# Nanobody mutations against a DUF1885 protein

The target is a DUF1885 domain-containing protein from Bacillales.

Target sequence: MNRSIFVKLVKGSKQSEISLQQVKDLLHKYIEIFNKDGEQFDWDGYHNAVFPYNLEIKKEDDTEYLYLNAKDPLYNYILIGVGTEGDSSFIQIVIPDEDHCTIGDRQKAVEFARYLGKQLKAEVKLFNDRVMYFNPRK

Starting nanobody, numbered sequentially rather than by an antibody scheme: QVQLVESGGGLVQAGGSLRLSCVVSGSLFSASEVGWYRQAPGKQRELVAAIFLEKNTKYVDSVKGRFTISKDNAKKTVYLQMNSLKPEDTADYFCNLEPLLGRSRDVWGQGTQVTVSS

Backbone model:
Amino acid sequence: MNRSIFVKLVKGSKQSEISLQQVKDLLHKYIEIFNKDGEQFDWDGYHNAVFPYNLEIKKEDDTEYLYLNAKDPLYNYILIGVGTEGDSSFIQIVIPDEDHCTIGDRQKAVEFARYLGKQLKAEVKLFNDRVMYFNPRK
Amino acid sequence: QVQLVESGGGLVQAGGSLRLSCVVSGSLFSASEVGWYRQAPGKQRELVAAIFLEKNTKYVDSVKGRFTISKDNAKKTVYLQMNSLKPEDTADYFCNLEPLLGRSRDVWGQGTQVTVSS
């Protein structure tokens, strides 16, 4: 099973490099935007649907990443890391293996990837290797 | 770059205990799933137990309640505590590390033999 989505910064993207902190900041913006739309719903139900994770920065040895730890038993986790390919950054979003992945984790991973792709005008390579383009194209 | 060294195997009587260790060298230990697999003569390698962080563990049904997987991040070591051993547990035990970030492939140890006599 393919477990990763890649959000790749390319020519025409908003920026060529991105830090893990900037990714965290974009996810906080995501939470703020969609939580303000939830005032007319049950806060717990809507809030969990928007962002059912606690977001932590993990750093061990040479590795740092975002750990999205589920606060709702219908989800498990998502990992988000940043890497470099050539002169450009990419964001990698990882879901659990088949034994631990929920439909919720898979759906939220796609939602986060689409959001990040739009915000950064990036290319998003999905689990099925299809690519969504949010960058200006020649 | 990532290397796995298993130890702790040996000969033990049925009902006994062994503790296997898998020492991981290199980066990506904390962002990896680590598991123990076993292979008996003439059989395919099968998962025994796996762990990611302290939260996500899984076990094959035949070892539930007898085996416990754990990890020590400071020592970059994953343990398999094997209690109430049975002759059916006799196999080569292999450690596997699957990095979740980056594009690295799984890494396998060379294995440690466990033999349980009746």

All structures and outcomes here are computed predictions, and none has been tested by experiment.

## R to M at position 103

Binder R103, in CDR3, rests against target F6. With methionine there, the binder is predicted to hold the target about as tightly. M103 also reaches F6, suggesting that this contact needs no positive charge. Only improvements are carried forward, so the starting design remains the running best.

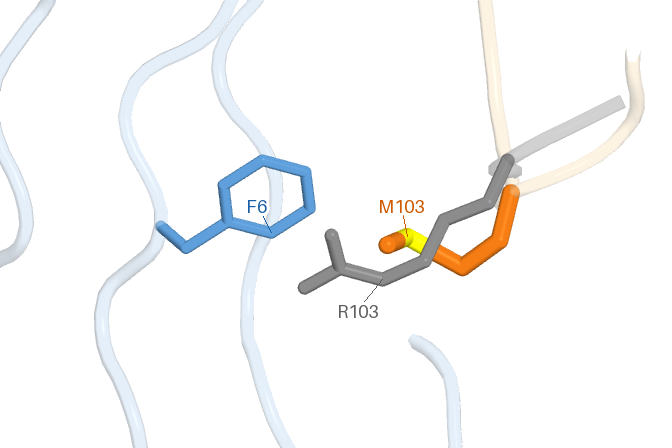
R to M at position 103 beside target F6, with the old side chain in gray, the new one in orange and target residues in blue. The close-ups each come from a single predicted structure, whose polar contacts are dashed; a bond that most other predictions lack is treated as absent in the text.

## L to Y at position 101

Binder L101, in CDR3, lies against target Y65. The prediction for tyrosine is a large loss of binding. The candidate cannot be placed reliably on the target, so its contacts are unknown. The rigid ring may be too big for the space leucine fills.

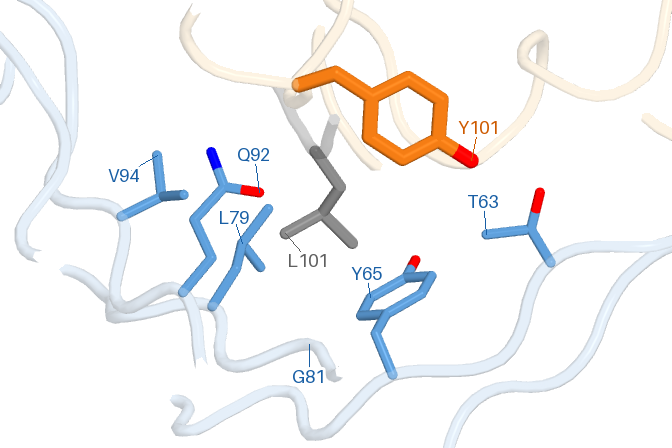
L to Y at position 101, overlaid on the earlier pose, with target Y65, L79, G81 and Q92.

## K to R at position 58

Binder K58, in CDR2, only grazes target D97, D99 and H100. Modelled engagement with arginine is comparable to the running best. R58 settles against target H100, but exchanging one long cation for another seems to matter little.

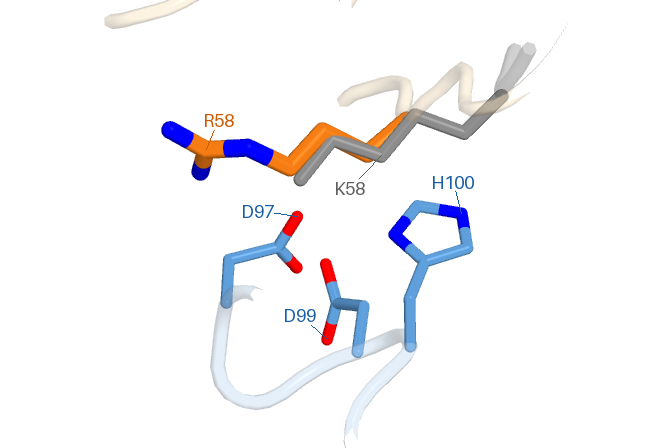
K to R at position 58, with target D97, D99 and H100.

## L to F at position 28

Binder L28, in CDR1, touches target T63. With phenylalanine, the candidate is expected to bind about as tightly. F28 makes no lasting contact, which suggests that the T63 contact contributes little on its own.

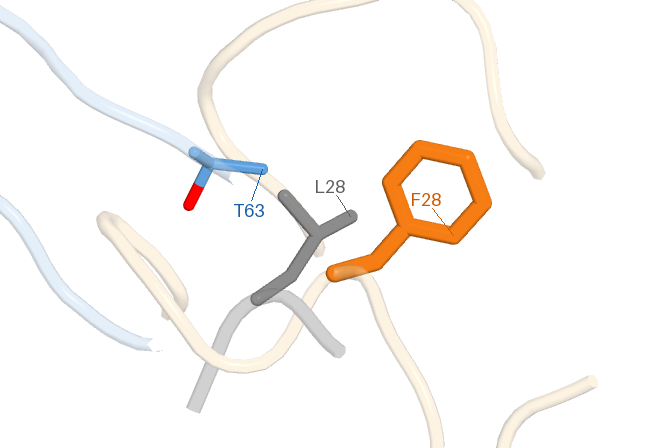
L to F at position 28, with target T63.

## L to H at position 28 and S to N at position 30

In CDR1, L28 touches target T63, while S30 makes a hydrogen bond to target E60 and a backbone hydrogen bond to target Y65. The predicted call for the pair is no real change in binding. H28 keeps the T63 contact, and N30 lies against E60 with a backbone hydrogen bond to it, perhaps replacing the bonds serine made.

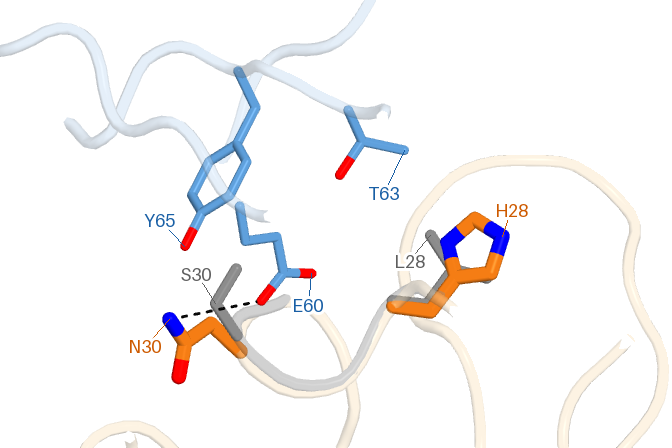
L to H at position 28 and S to N at position 30, with target E60, T63 and Y65.

## L to T at position 28 and K to Y at position 58

Binder L28 contacts target T63, and binder K58 skims target D97, D99 and H100. Together, these mutations reduce predicted engagement relative to the running best. No dependable pose emerges, so contacts cannot explain the loss, and neither mutation can be singled out.

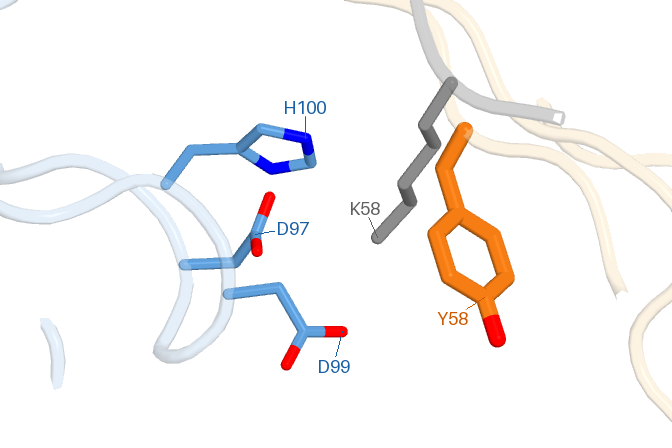
K to Y at position 58, with target D97, D99 and H100.

## L to F at position 100 and R to S at position 103

In CDR3, L100 sits against target R3 and L79 and makes a backbone hydrogen bond to target Q92, while R103 touches target F6. With both mutations, the binder is predicted to hold about as tightly.

The pose shifts. F100 meets target Y65, L79, G81, Q92 and V94, and S103 has no stable partner. Binder L28, F52 and L53 gain contacts with target E60, R3 and Y77, respectively, while binder L53, N56 and L101 lose theirs with target Y67, N76 and Y65. The gains and losses plausibly cancel.

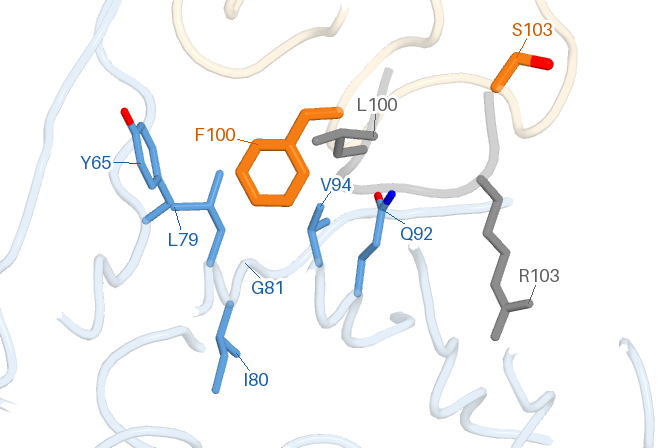
L to F at position 100 and R to S at position 103, with the old binder overlaid on the new pose and target Y65, L79, Q92 and V94.

## S to H at position 30

Binder S30 hydrogen-bonds to target E60 and Y65. Histidine is predicted to do little to binding. H30 rests on E60 and makes a backbone hydrogen bond to it, as asparagine does, so this position seems to accept several polar side chains.

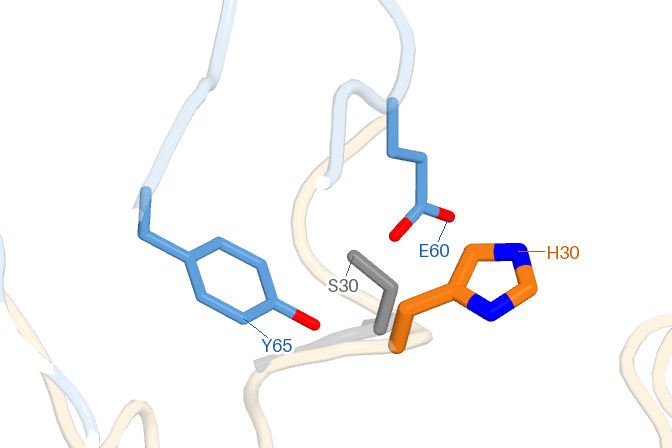
S to H at position 30, with target E60 and Y65.

## E to D at position 98

Binder E98, in CDR3, has no persistent contact with the target. Shortening it to aspartate reduces modelled engagement relative to the running best. D98 has no persistent contact either, but binder L100 leaves target L79 and binder L53 picks up target Y77. The effect may be indirect, through the way CDR3 sits.

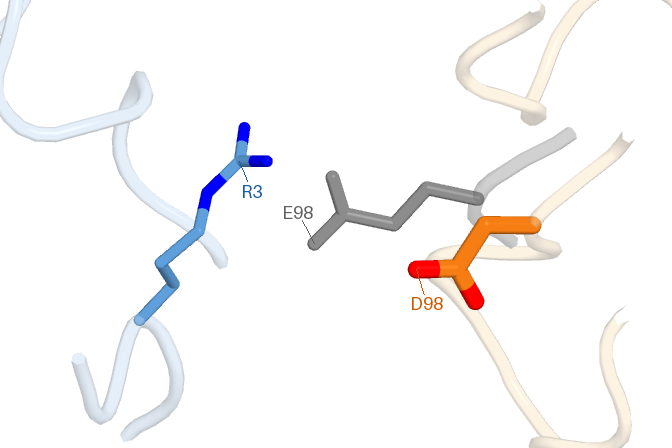
E to D at position 98, with target R3.

## S to R at position 27

Binder S27, in CDR1, just brushes target T63. With arginine, the binder is predicted to hold about as tightly. R27 only grazes target D61, probably too loosely for their opposite charges to help.

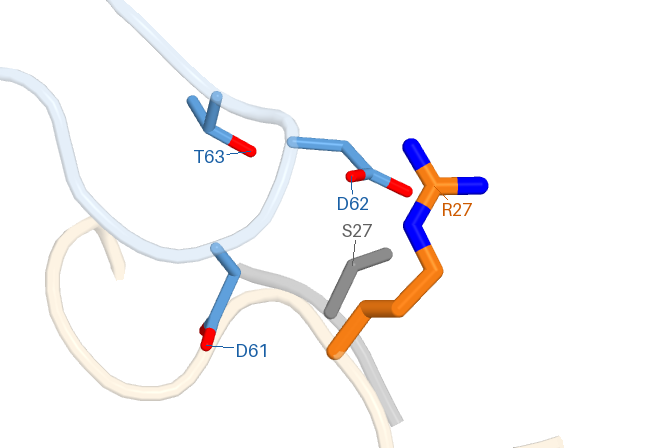
S to R at position 27, with target D61, D62 and T63.

## K to L at position 55

Binder K55, in CDR2, hydrogen-bonds to target N69. The predicted call for leucine is reduced binding. L55 finds no regular partner, and binder L28 comes away from target T63. Leucine's side chain cannot donate a hydrogen bond, which may account for part of the loss.

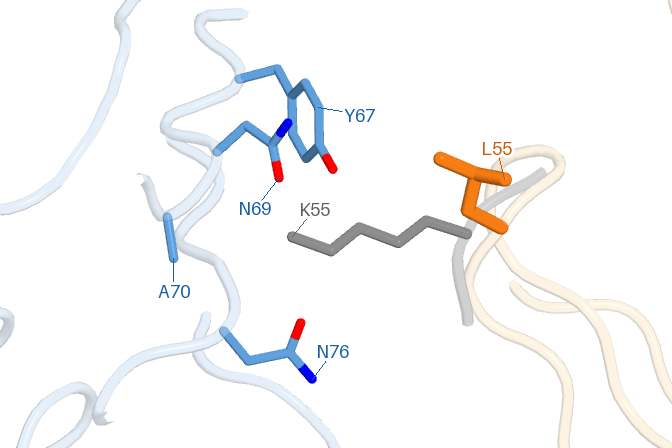
K to L at position 55, with target Y67, N69, A70 and N76.

## A to W at position 31

Binder A31, in CDR1, sits against target Y65. With tryptophan, computed engagement falls far below the running best. The candidate has no reliable pose. A likely reason is that a double ring cannot fit where a methyl group meets the target's strand.

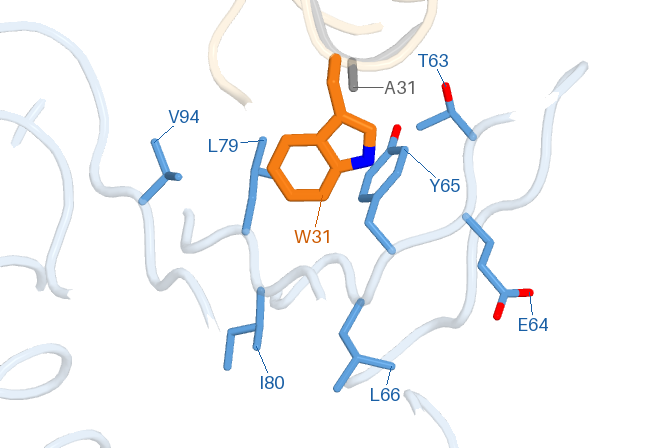
A to W at position 31, overlaid on the earlier pose, with target T63, E64, Y65 and L79.

## E to R at position 98

Binder E98 has no stable partner on the target. With arginine, the binder is predicted to hold more tightly, and this candidate becomes the running best. R98 also lacks a stable partner, and the one new contact is between binder S27 and target D61, so contacts do not readily explain the gain. Arginine may alter the shape of CDR3, or its charge may better suit a site rich in acidic residues.

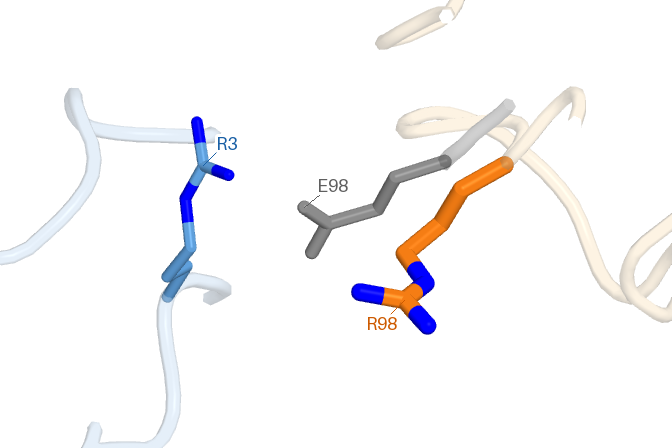
E to R at position 98, with target R3.

## L to I at position 53 and K to N at position 58

In the running best, which now carries R98, binder L53 in CDR2 lies against target Y67, and binder K58 skims target D97 and D99. The pair is predicted to enhance binding greatly, and both mutations are carried forward.

I53 only brushes Y67, while N58 settles against D99. Binder L28 gains target E60 and Y65, binder L101 gains target G81, and binder S27 leaves target D61. A shorter polar residue may fit the D99 loop better, and the binder may seat more closely overall, but neither mutation can be credited alone.

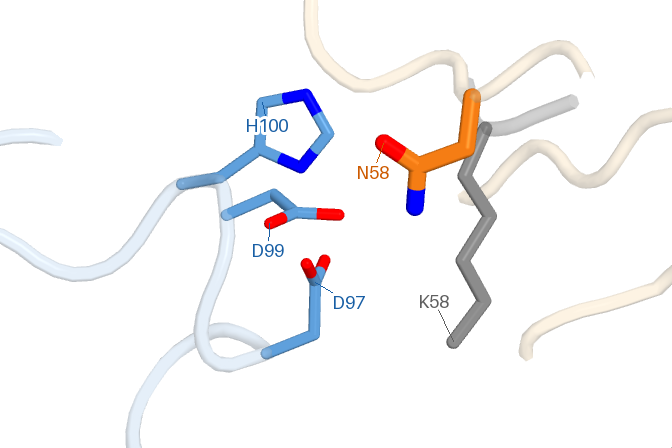
K to N at position 58, with target D97, D99 and H100.

## A to W at position 31, alongside I53, N58 and R98

Binder A31 still rests on target Y65. Modelled engagement with tryptophan is greatly reduced relative to the running best. W31 contacts target T63 and Y65, but binder L28 loses target E60 and Y65, and binder S30 loses its hydrogen bond to Y65. In CDR2, I53 gains target Y77 and K55 gains hydrogen bonds to target N69 and N76. The bulky ring probably displaces its CDR1 neighbours, at a cost those gains cannot repay.

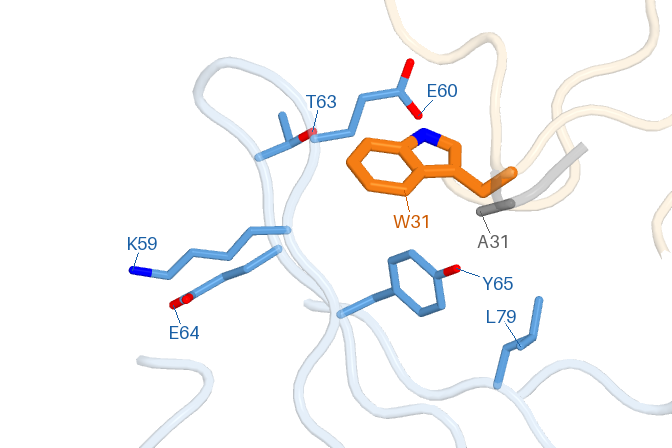
A to W at position 31, with target E60, T63 and Y65.

## L to I at position 28 and L to E at position 101

Binder L28 touches target E60, T63 and Y65, and binder L101 touches target Y65, G81 and Q92. With both mutations, the candidate is expected to bind far less tightly. Its placement is too uncertain to assign contacts. Burying a carboxylate where leucine sat is a plausible cause, although the mutation at position 28 may contribute.

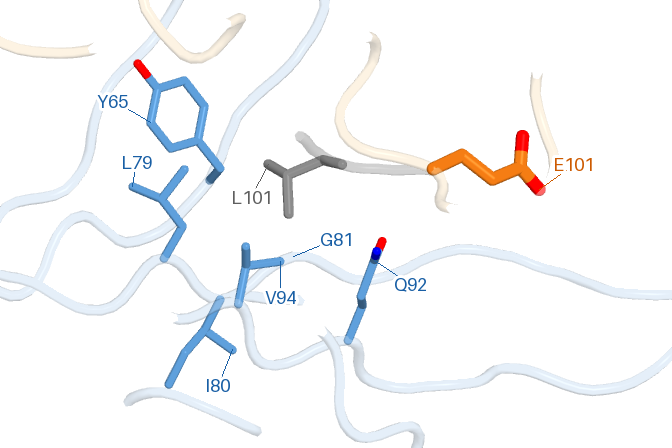
L to E at position 101, overlaid on the earlier pose, with target Y65, L79, G81 and Q92.

## I to N at position 53

Binder I53 makes only glancing contact with target Y67. The predicted call for asparagine is enhanced binding, and this candidate becomes the running best. N53 hydrogen-bonds to Y67, and the neighbouring binder F52 now lies against that tyrosine too. A small amide seems to suit this spot by offering a polar partner while leaving room for the F52 ring.

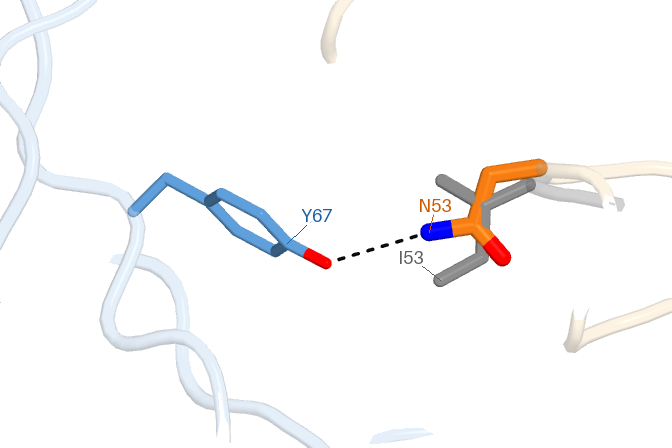
I to N at position 53, with target Y67.

## L to Y at position 100

Binder L100 rests on target L79 and makes a backbone hydrogen bond to target Q92. Tyrosine lowers computed engagement relative to the running best. Y100 keeps both contacts and adds target R3, but binder E33 loses its salt bridge with R3, and binder F52 leaves target Y67. Since phenylalanine is tolerated in an earlier candidate, albeit with S103 and a shifted pose, the trouble may lie in the hydroxyl or the changed surroundings rather than the ring alone.

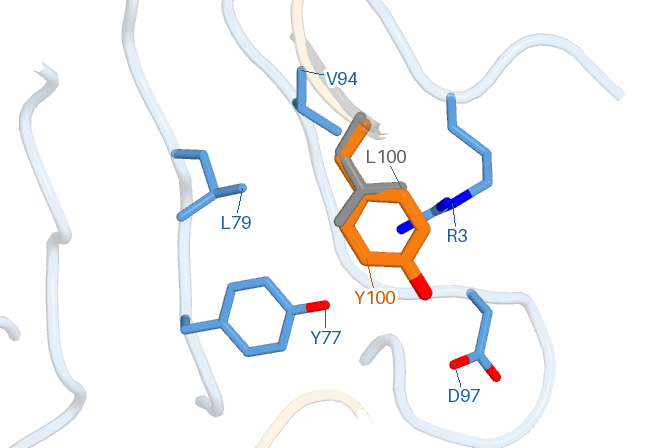
L to Y at position 100, with target R3, Y77, L79, V94 and D97.

## The design with N53, N58 and R98

The overall best differs from the start by L to N at position 53, K to N at position 58 and E to R at position 98. It is predicted to bind far better than the starting design, and its interface is modelled with confidence.

Final sequence: QVQLVESGGGLVQAGGSLRLSCVVSGSLFSASEVGWYRQAPGKQRELVAAIFNEKNTNYVDSVKGRFTISKDNAKKTVYLQMNSLKPEDTADYFCNLRPLLGRSRDVWGQGTQVTVSS

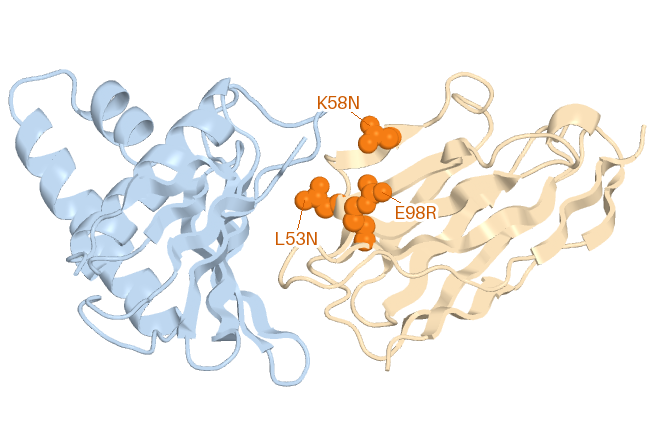
The final complex, with the target in pale blue, the binder in pale orange and the side chains that differ from the start as orange spheres.

## What the predictions favor against this target

The predictions favor hydrophobic side chains of the right size over the target's strands. Binder L28, A31 and L101 gather around target Y65, while binder F52 and L100 cover target L79, with F52 also meeting target Y67 and Y77. Position 31 appears to need a small residue, and leucine is the best of those tried at 101. Backbone hydrogen bonds from binder L100 and G102 tie CDR3 to target Q92.

Polar contacts surround this core. Binder S30 bonds to target E60 and Y65, binder N53 to target Y67, and binder N56 to target N76. Salt bridges join binder E33 to target R3, framework K76 to target E60 and D61, and binder R103 to target E85. The predictions favor asparagine at 53 and arginine at 98, the latter apparently acting indirectly. Asparagine at 58 is supported only as part of a pair. Binder positions 27, 28, 30 and 103 tolerate some variation in the starting design.

The mutations to avoid, by these predictions, are tryptophan at 31, tyrosine at 100 or 101, leucine at 55 and aspartate at 98, along with the pairs T28 with Y58 and I28 with E101.